Student: The target is a fibronectin type-III domain-containing protein from Endopterygota.

Target sequence: MQNGPLPGPPTNVRVSEITATSVRLTWSYNEPEDLQYYVIQFKPKHANQAFSEISGIITMFYSVRNLSPYTEYEMYVIAVNNIGRGPPSAPAVVTTGETGTKS

Starting nanobody, numbered sequentially: QVQLQESGGGLVQAGGSLRLSCAASGRFGRIDAMGWFRQAPGTEREFVAAIRWSGGSTYYADSVKGRFTISIDKAKNTVYLQMNSLKPEDTAVYYCAAAIETSSGEYDQYWGQGTQVTVSS

Tutor: Every structure and binding outcome here comes from prediction, and none from measurement.

Student: The first mutant combines p.Tyr107Trp, p.Asp108His and p.Gln109Asp in the binder's CDR3. The starting nanobody has no reliable placement, so their original contacts are unknown. Is binding improved, impaired or maintained?

Tutor: Likely impaired. The mutant's placement is uncertain too, so contacts cannot explain why. The start remains the incumbent, our best so far.

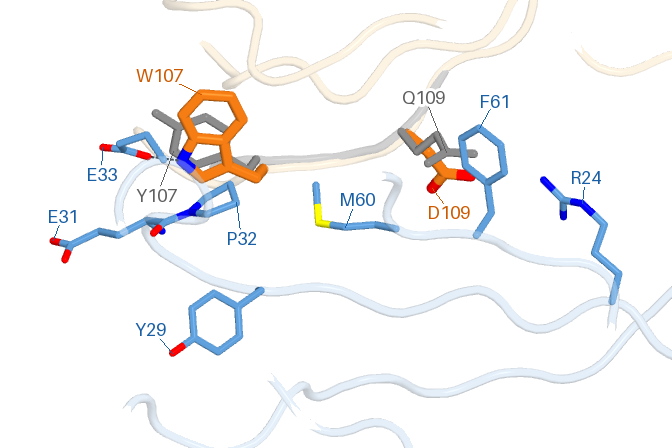
Substitutions p.Gln109Asp and p.Tyr107Trp, overlaid near target Arg24, Glu31 and Phe61, with old side chains gray, new ones orange and target residues blue. The close-ups each come from a single predicted structure, whose polar contacts are dashed; only those that persist from model to model count as bonds in the text.

Student: Would p.Gln109Asp alone be preferred over the start?

Tutor: No, the start is predicted to bind better. This substitution is unfavorable by itself, though neither model is settled enough to show why.

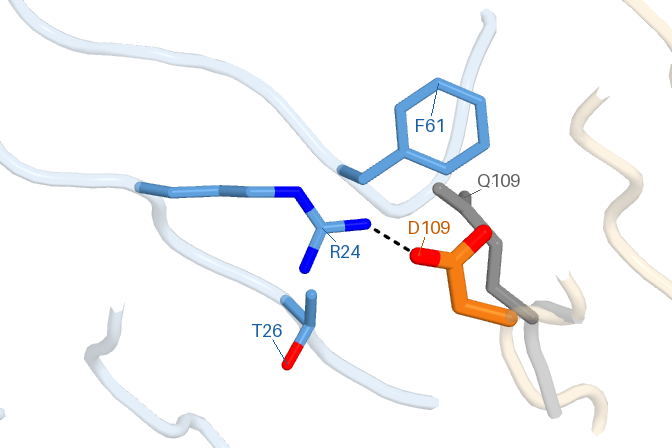
Substitution p.Gln109Asp, overlaid near target Arg24, Thr26 and Phe61.

Student: In CDR2, binder Tyr59 also has no known contacts. If p.Tyr59Ile were built, would it beat the incumbent?

Tutor: Most likely yes, by a wide margin. A credible complex appears, with Ile59 against target Asp34, Leu35 and Gln36, where a loop runs into a strand. A compact, branched hydrophobe may fit there more readily in this background. This becomes the incumbent.

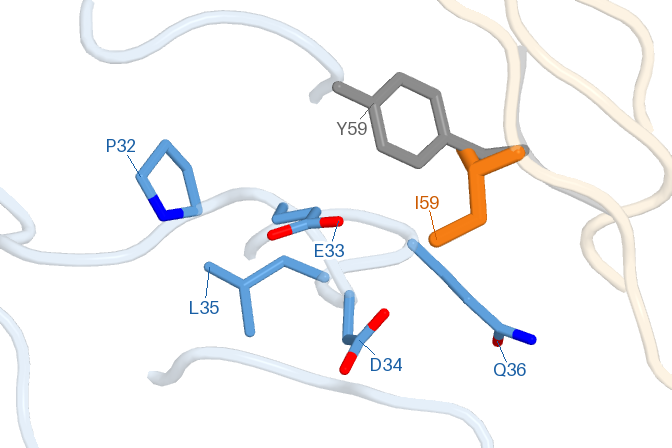
Substitution p.Tyr59Ile with target Asp34, Leu35 and Gln36.

Student: With Ile59 resting on those three residues, does p.Ile59Leu leave the target bound more firmly?

Tutor: No, less firmly in the prediction. Leucine keeps target Leu35 and Gln36 but loses Asp34. The two side chains are isomers, so shape probably matters beyond greasiness.

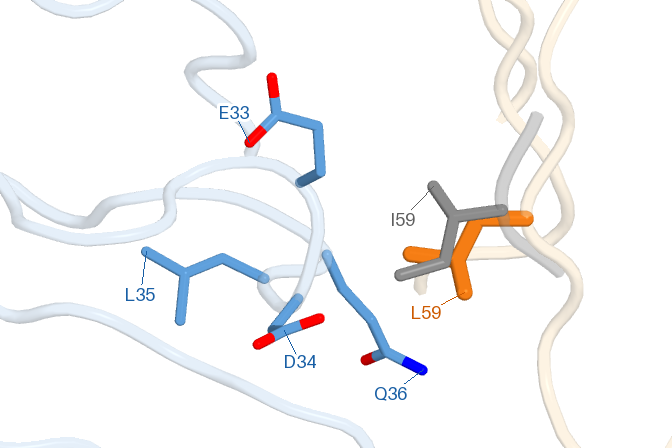
Substitution p.Ile59Leu with target Asp34, Leu35 and Gln36.

Student: Binder Asp32 in CDR1 grazes target Thr59, and Glu106 in CDR3 lies near the like-charged target Glu17. Do p.Asp32Met and p.Glu106Val reduce the hold?

Tutor: No, the predicted hold is about unchanged, so the incumbent stays. Met32 finds no consistent partner, and Val106 only brushes target Glu17 and Arg24. Any relief of repulsion may be small or offset.

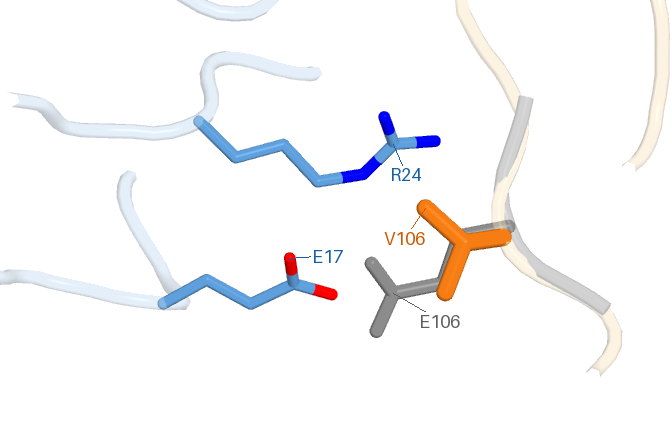
Substitution p.Glu106Val with target Glu17 and Arg24.

Student: Binder Gly35 in CDR1 and Ala97 in CDR3 both lightly touch target Ile58. Do p.Gly35Ser and p.Ala97Ile make the binder stick better?

Tutor: No, predicted binding is much worse, with no dependable placement. The added bulk may crowd target Ile58, but either substitution could be responsible.

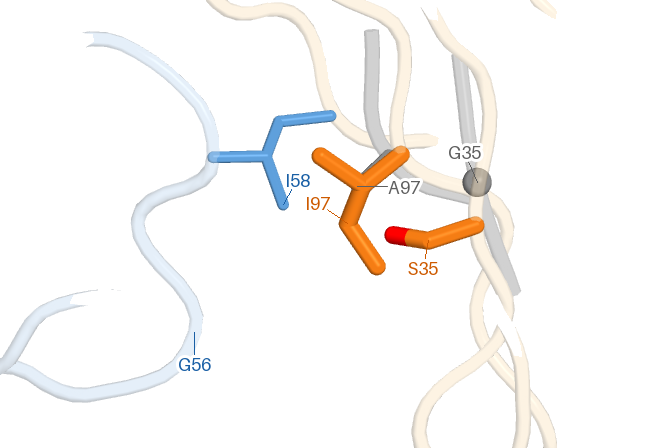
Substitutions p.Ala97Ile and p.Gly35Ser with target Gly56 and Ile58.

Student: Next come p.Ala99Gly, p.Tyr107Pro and p.Gln109Asp in CDR3. Ala99 rests on target Thr59. Tyr107 lies against target Phe61 and hydrogen-bonds through its backbone to Arg24. Gln109 bonds to the backbone of target Gly56 and Ile58 and contacts Ile57 and Tyr62. What is your estimate?

Tutor: Likely a severe impairment, as the model no longer settles on a complex. Proline restricts the backbone and aspartate cannot copy glutamine's bonds, but their effects are not separated here.

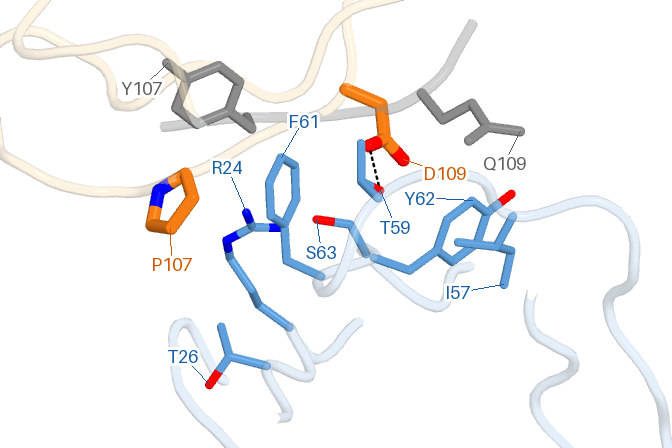
Substitutions p.Gln109Asp and p.Tyr107Pro with target Arg24, Ile57, Phe61 and Tyr62.

Student: Binder Asp32 skims target Thr59, while Asp108 forms a salt bridge with target Arg65. Would p.Asp32Glu with p.Asp108Tyr be preferred?

Tutor: No, the incumbent is expected to bind far better. The mutant cannot be placed reliably. Losing the charge pair is a plausible cause, though the longer Glu32 could contribute.

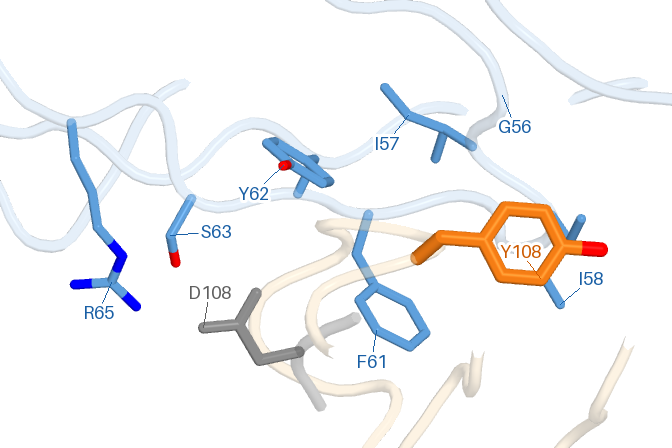
Substitution p.Asp108Tyr, overlaid on the earlier pose with target Phe61, Ser63 and Arg65.

Student: Binder Gln109 reaches the backbone of target Gly56 and Ile58. Would p.Gln109Asp alone beat the present incumbent?

Tutor: Probably not; it would fall far short, without a defined complex. Aspartate is shorter and has no amide to donate hydrogen bonds, and its charge would likely sit poorly beside backbone carbonyls.

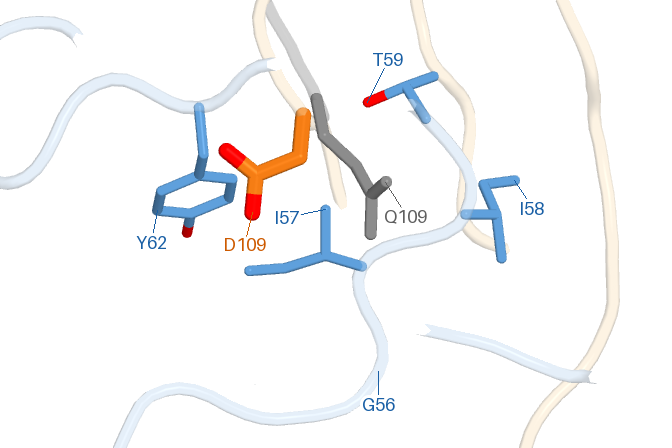
Substitution p.Gln109Asp, overlaid on the earlier pose with target Gly56, Ile58 and Tyr62.

Student: Binder Ala33 in CDR1 just reaches target Ile58, and Ile59 covers target Asp34 to Gln36. Do p.Ala33Gln and p.Ile59Thr give a firmer complex?

Tutor: No, a far weaker one is predicted, of uncertain arrangement. Glutamine may be too large, or threonine may offer too little nonpolar surface despite its isoleucine-like branching.

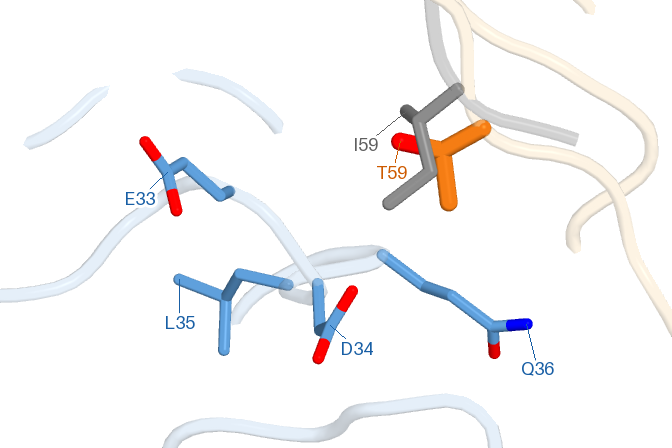
Substitution p.Ile59Thr with target Asp34, Leu35 and Gln36.

Student: Does p.Asp108Asn, at the binder's salt bridge to target Arg65, reduce the hold?

Tutor: Yes, the computed hold drops sharply. The bridge is gone, and Asn108 merely grazes target Phe61. Asparagine is nearly the same size, so this incumbent probably depends on the charge.

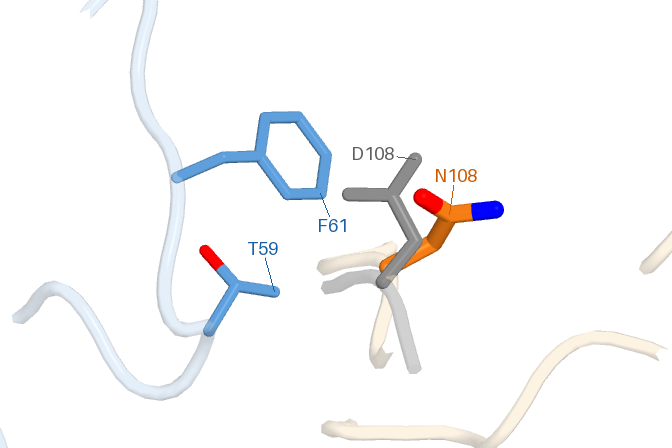
Substitution p.Asp108Asn, overlaid near target Thr59 and Phe61.

Student: Again take binder Ala33, by target Ile58, and Ile59, on target Asp34 to Gln36. Do p.Ala33Asn and p.Ile59Tyr improve sticking?

Tutor: No, modelled binding is much worse, and the placement becomes doubtful. Restoring the starting tyrosine could explain that, so we learn little about Asn33.

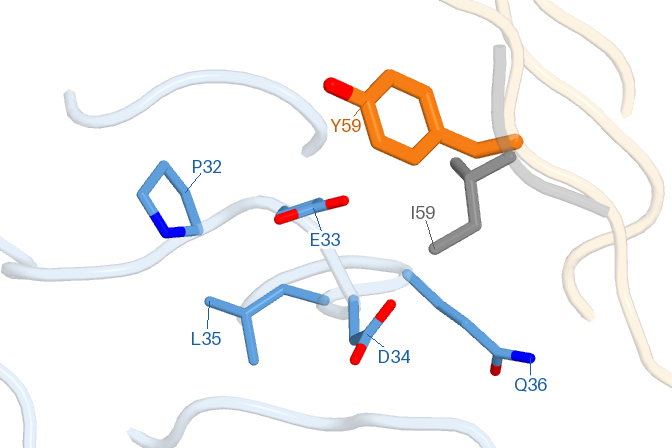
Substitution p.Ile59Tyr, overlaid on the earlier pose with target Asp34, Leu35 and Gln36.

Student: Binder Ala97 borders target Ile58, Tyr107 meets target Arg24 and Phe61, and Gln109 bonds to the target backbone. How do you rate p.Ala97Gly, p.Tyr107Thr and p.Gln109Asn?

Tutor: They likely impair binding greatly, leaving no trustworthy complex. All three shrink. Asparagine keeps the amide but may not reach the backbone, although this mutant cannot isolate that.

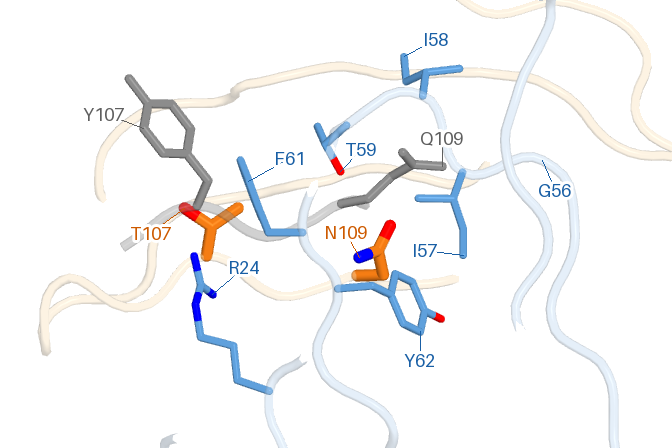
Substitutions p.Gln109Asn and p.Tyr107Thr with target Arg24, Gly56, Ile58 and Phe61.

Student: Would p.Ala97Met, p.Glu106Thr and p.Asp108Phe be preferred? The old residues sit by target Ile58, Glu17 and Arg65, respectively.

Tutor: No, the prediction strongly favors the incumbent and cannot position the mutant. Phenylalanine cannot form the salt bridge, and methionine may add crowding.

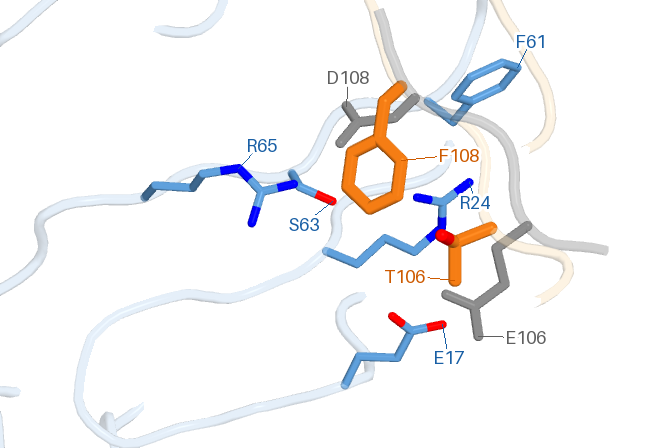
Substitutions p.Asp108Phe and p.Glu106Thr, overlaid on the earlier pose with target Glu17, Arg24 and Arg65.

Student: Suppose we combine p.Ile59Val, against target Asp34 to Gln36, p.Glu106Trp, near target Glu17, and p.Gln109Asp, at target Gly56 and Ile58. Would that win?

Tutor: Probably not; it would trail badly, with its placement unresolved. Asp109 alone is similarly damaging, so the other two cannot be judged.

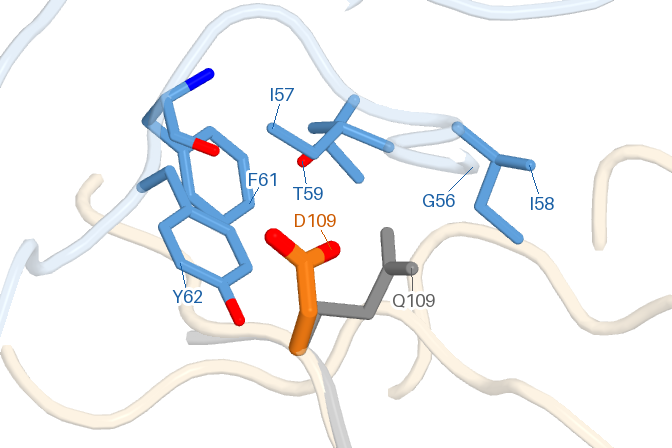
Substitution p.Gln109Asp, overlaid on the earlier pose with target Gly56, Ile58 and Tyr62.

Student: Binder Gly29 in CDR1 has no lasting target contact, while Ile59 has its three neighbors. Do p.Gly29Phe and p.Ile59Tyr bind the target more firmly?

Tutor: No, far less firmly by prediction, and no clear complex emerges. The return to tyrosine is again a suspect, though replacing glycine could also distort CDR1.

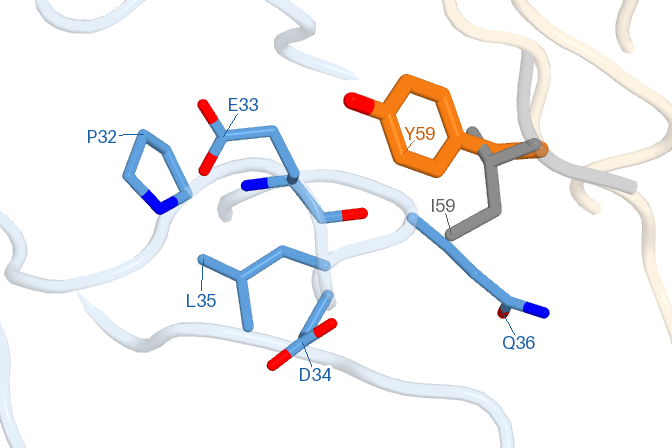
Substitution p.Ile59Tyr with target Asp34, Leu35 and Gln36.

Student: Binder Phe28 in CDR1 makes no regular contact, Ala99 rests on target Thr59, and Tyr107 meets target Arg24 and Phe61. Do p.Phe28Thr, p.Ala99Gly and p.Tyr107Leu reduce the hold?

Tutor: No, the predicted hold becomes much firmer, and this is the new incumbent. Thr28 stays uninvolved, and Gly99 brushes target Thr59 and Phe61. Leu107 nestles against target Arg24 and Phe61 and forms a backbone hydrogen bond to Ser63. The binder's Gly105 backbone now bonds to target Arg24, and binder Asp108 adds packing and a bond at target Ser63. Smaller side chains may let CDR3 lie closer to the strands, but no single substitution can be credited.

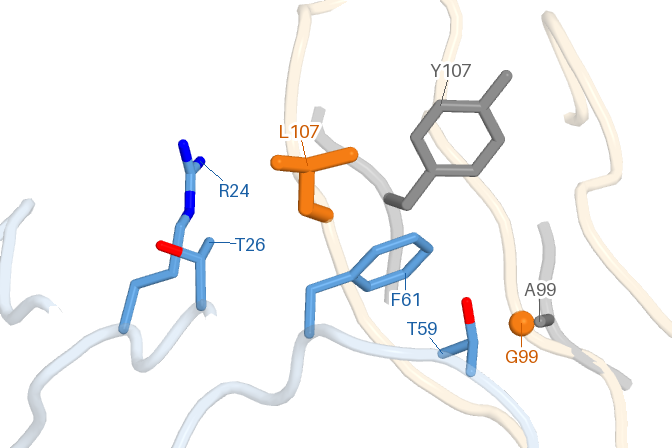
Substitutions p.Tyr107Leu and p.Ala99Gly with target Arg24, Thr59 and Phe61.

Student: Binder Ser57 in CDR2 grazes target Glu33, and Asp108 engages target Ser63 and Arg65. Do p.Ser57Arg and p.Asp108Thr make it stick better?

Tutor: Yes, predicted binding improves, and both are carried forward. Arg57 forms a salt bridge with target Glu31 and bonds to the backbone of Pro32 and Glu33; binder Arg52 also pairs with that glutamate. Positive charge plausibly suits this acidic loop. Thr108 keeps only the packing on target Ser63, but binder Glu106 takes over target Arg65, which may be why Asp108 is now dispensable. Leu107 also gains a backbone-to-backbone bond with target Ser63. The two substitutions' shares remain unknown.

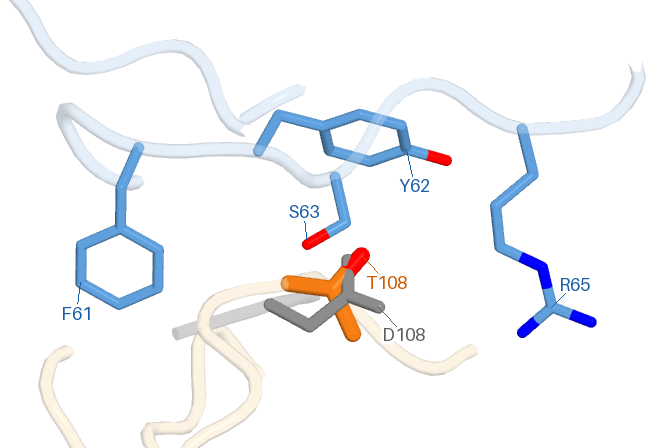
Substitution p.Asp108Thr with target Phe61, Ser63 and Arg65.

Student: Binder Ile59 now lies against target Asp34 and Gln36. Does p.Ile59Tyr improve, impair or maintain binding?

Tutor: It likely maintains it, so isoleucine stays. Tyr59 contacts target Leu35 and hydrogen-bonds to Glu31. Binder Arg57 trades its salt bridge for a bond to that glutamate's backbone, and the binder's Tyr60 backbone bonds to target Asn82. These exchanges may cancel, and the stronger surrounding interface probably makes position 59 less decisive.

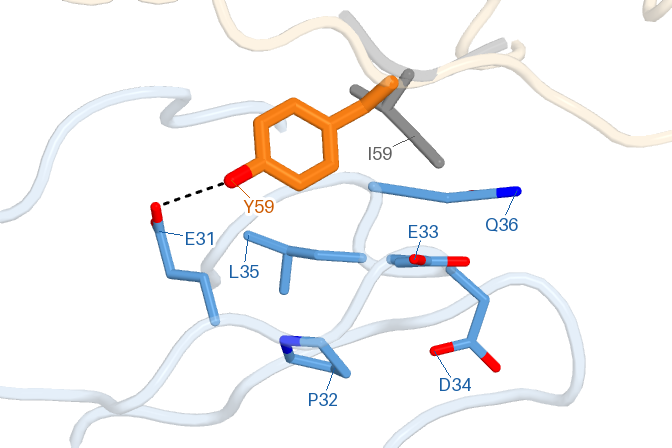
Substitution p.Ile59Tyr with target Glu31, Asp34, Leu35 and Gln36.

Student: Which design is best overall?

Tutor: The one carrying p.Phe28Thr, p.Ser57Arg, p.Tyr59Ile, p.Ala99Gly, p.Tyr107Leu and p.Asp108Thr. It has a confidently modelled interface and is predicted to bind far better than the start.

Final sequence: QVQLQESGGGLVQAGGSLRLSCAASGRTGRIDAMGWFRQAPGTEREFVAAIRWSGGRTIYADSVKGRFTISIDKAKNTVYLQMNSLKPEDTAVYYCAAGIETSSGELTQYWGQGTQVTVSS

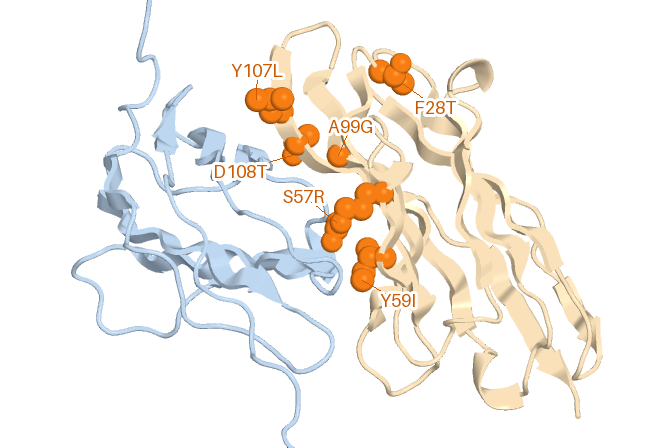
The final complex, with the target pale blue, the binder pale orange and side chains that differ from the start as orange spheres.

Student: What does this target want from a binder?

Tutor: In CDR3, the predictions favor Gln109, whose amide reaches the backbone of target Gly56 and Ile58, and leucine at 107 against target Arg24 and Phe61, accompanied by Gly99 and backbone bonds to target Ser63. They also favor an acidic partner for target Arg65, supplied by Asp108 or Glu106.

In CDR2, they favor arginines at 52 and 57 facing target Glu31, and isoleucine at 59, where tyrosine draws level only in the strengthened interface. The binder's framework adds aromatic packing, with Phe37, Phe47 and Trp111 covering a patch formed by target Gln36, Tyr37, Gly56 and Ile58.

They disfavor aspartate at binder position 109, leucine at 59, and leaving target Arg65 unpaired. Enlarging binder residues 33, 35 or 97 beside target Ile58 also looks risky, though that evidence comes only from combined substitutions.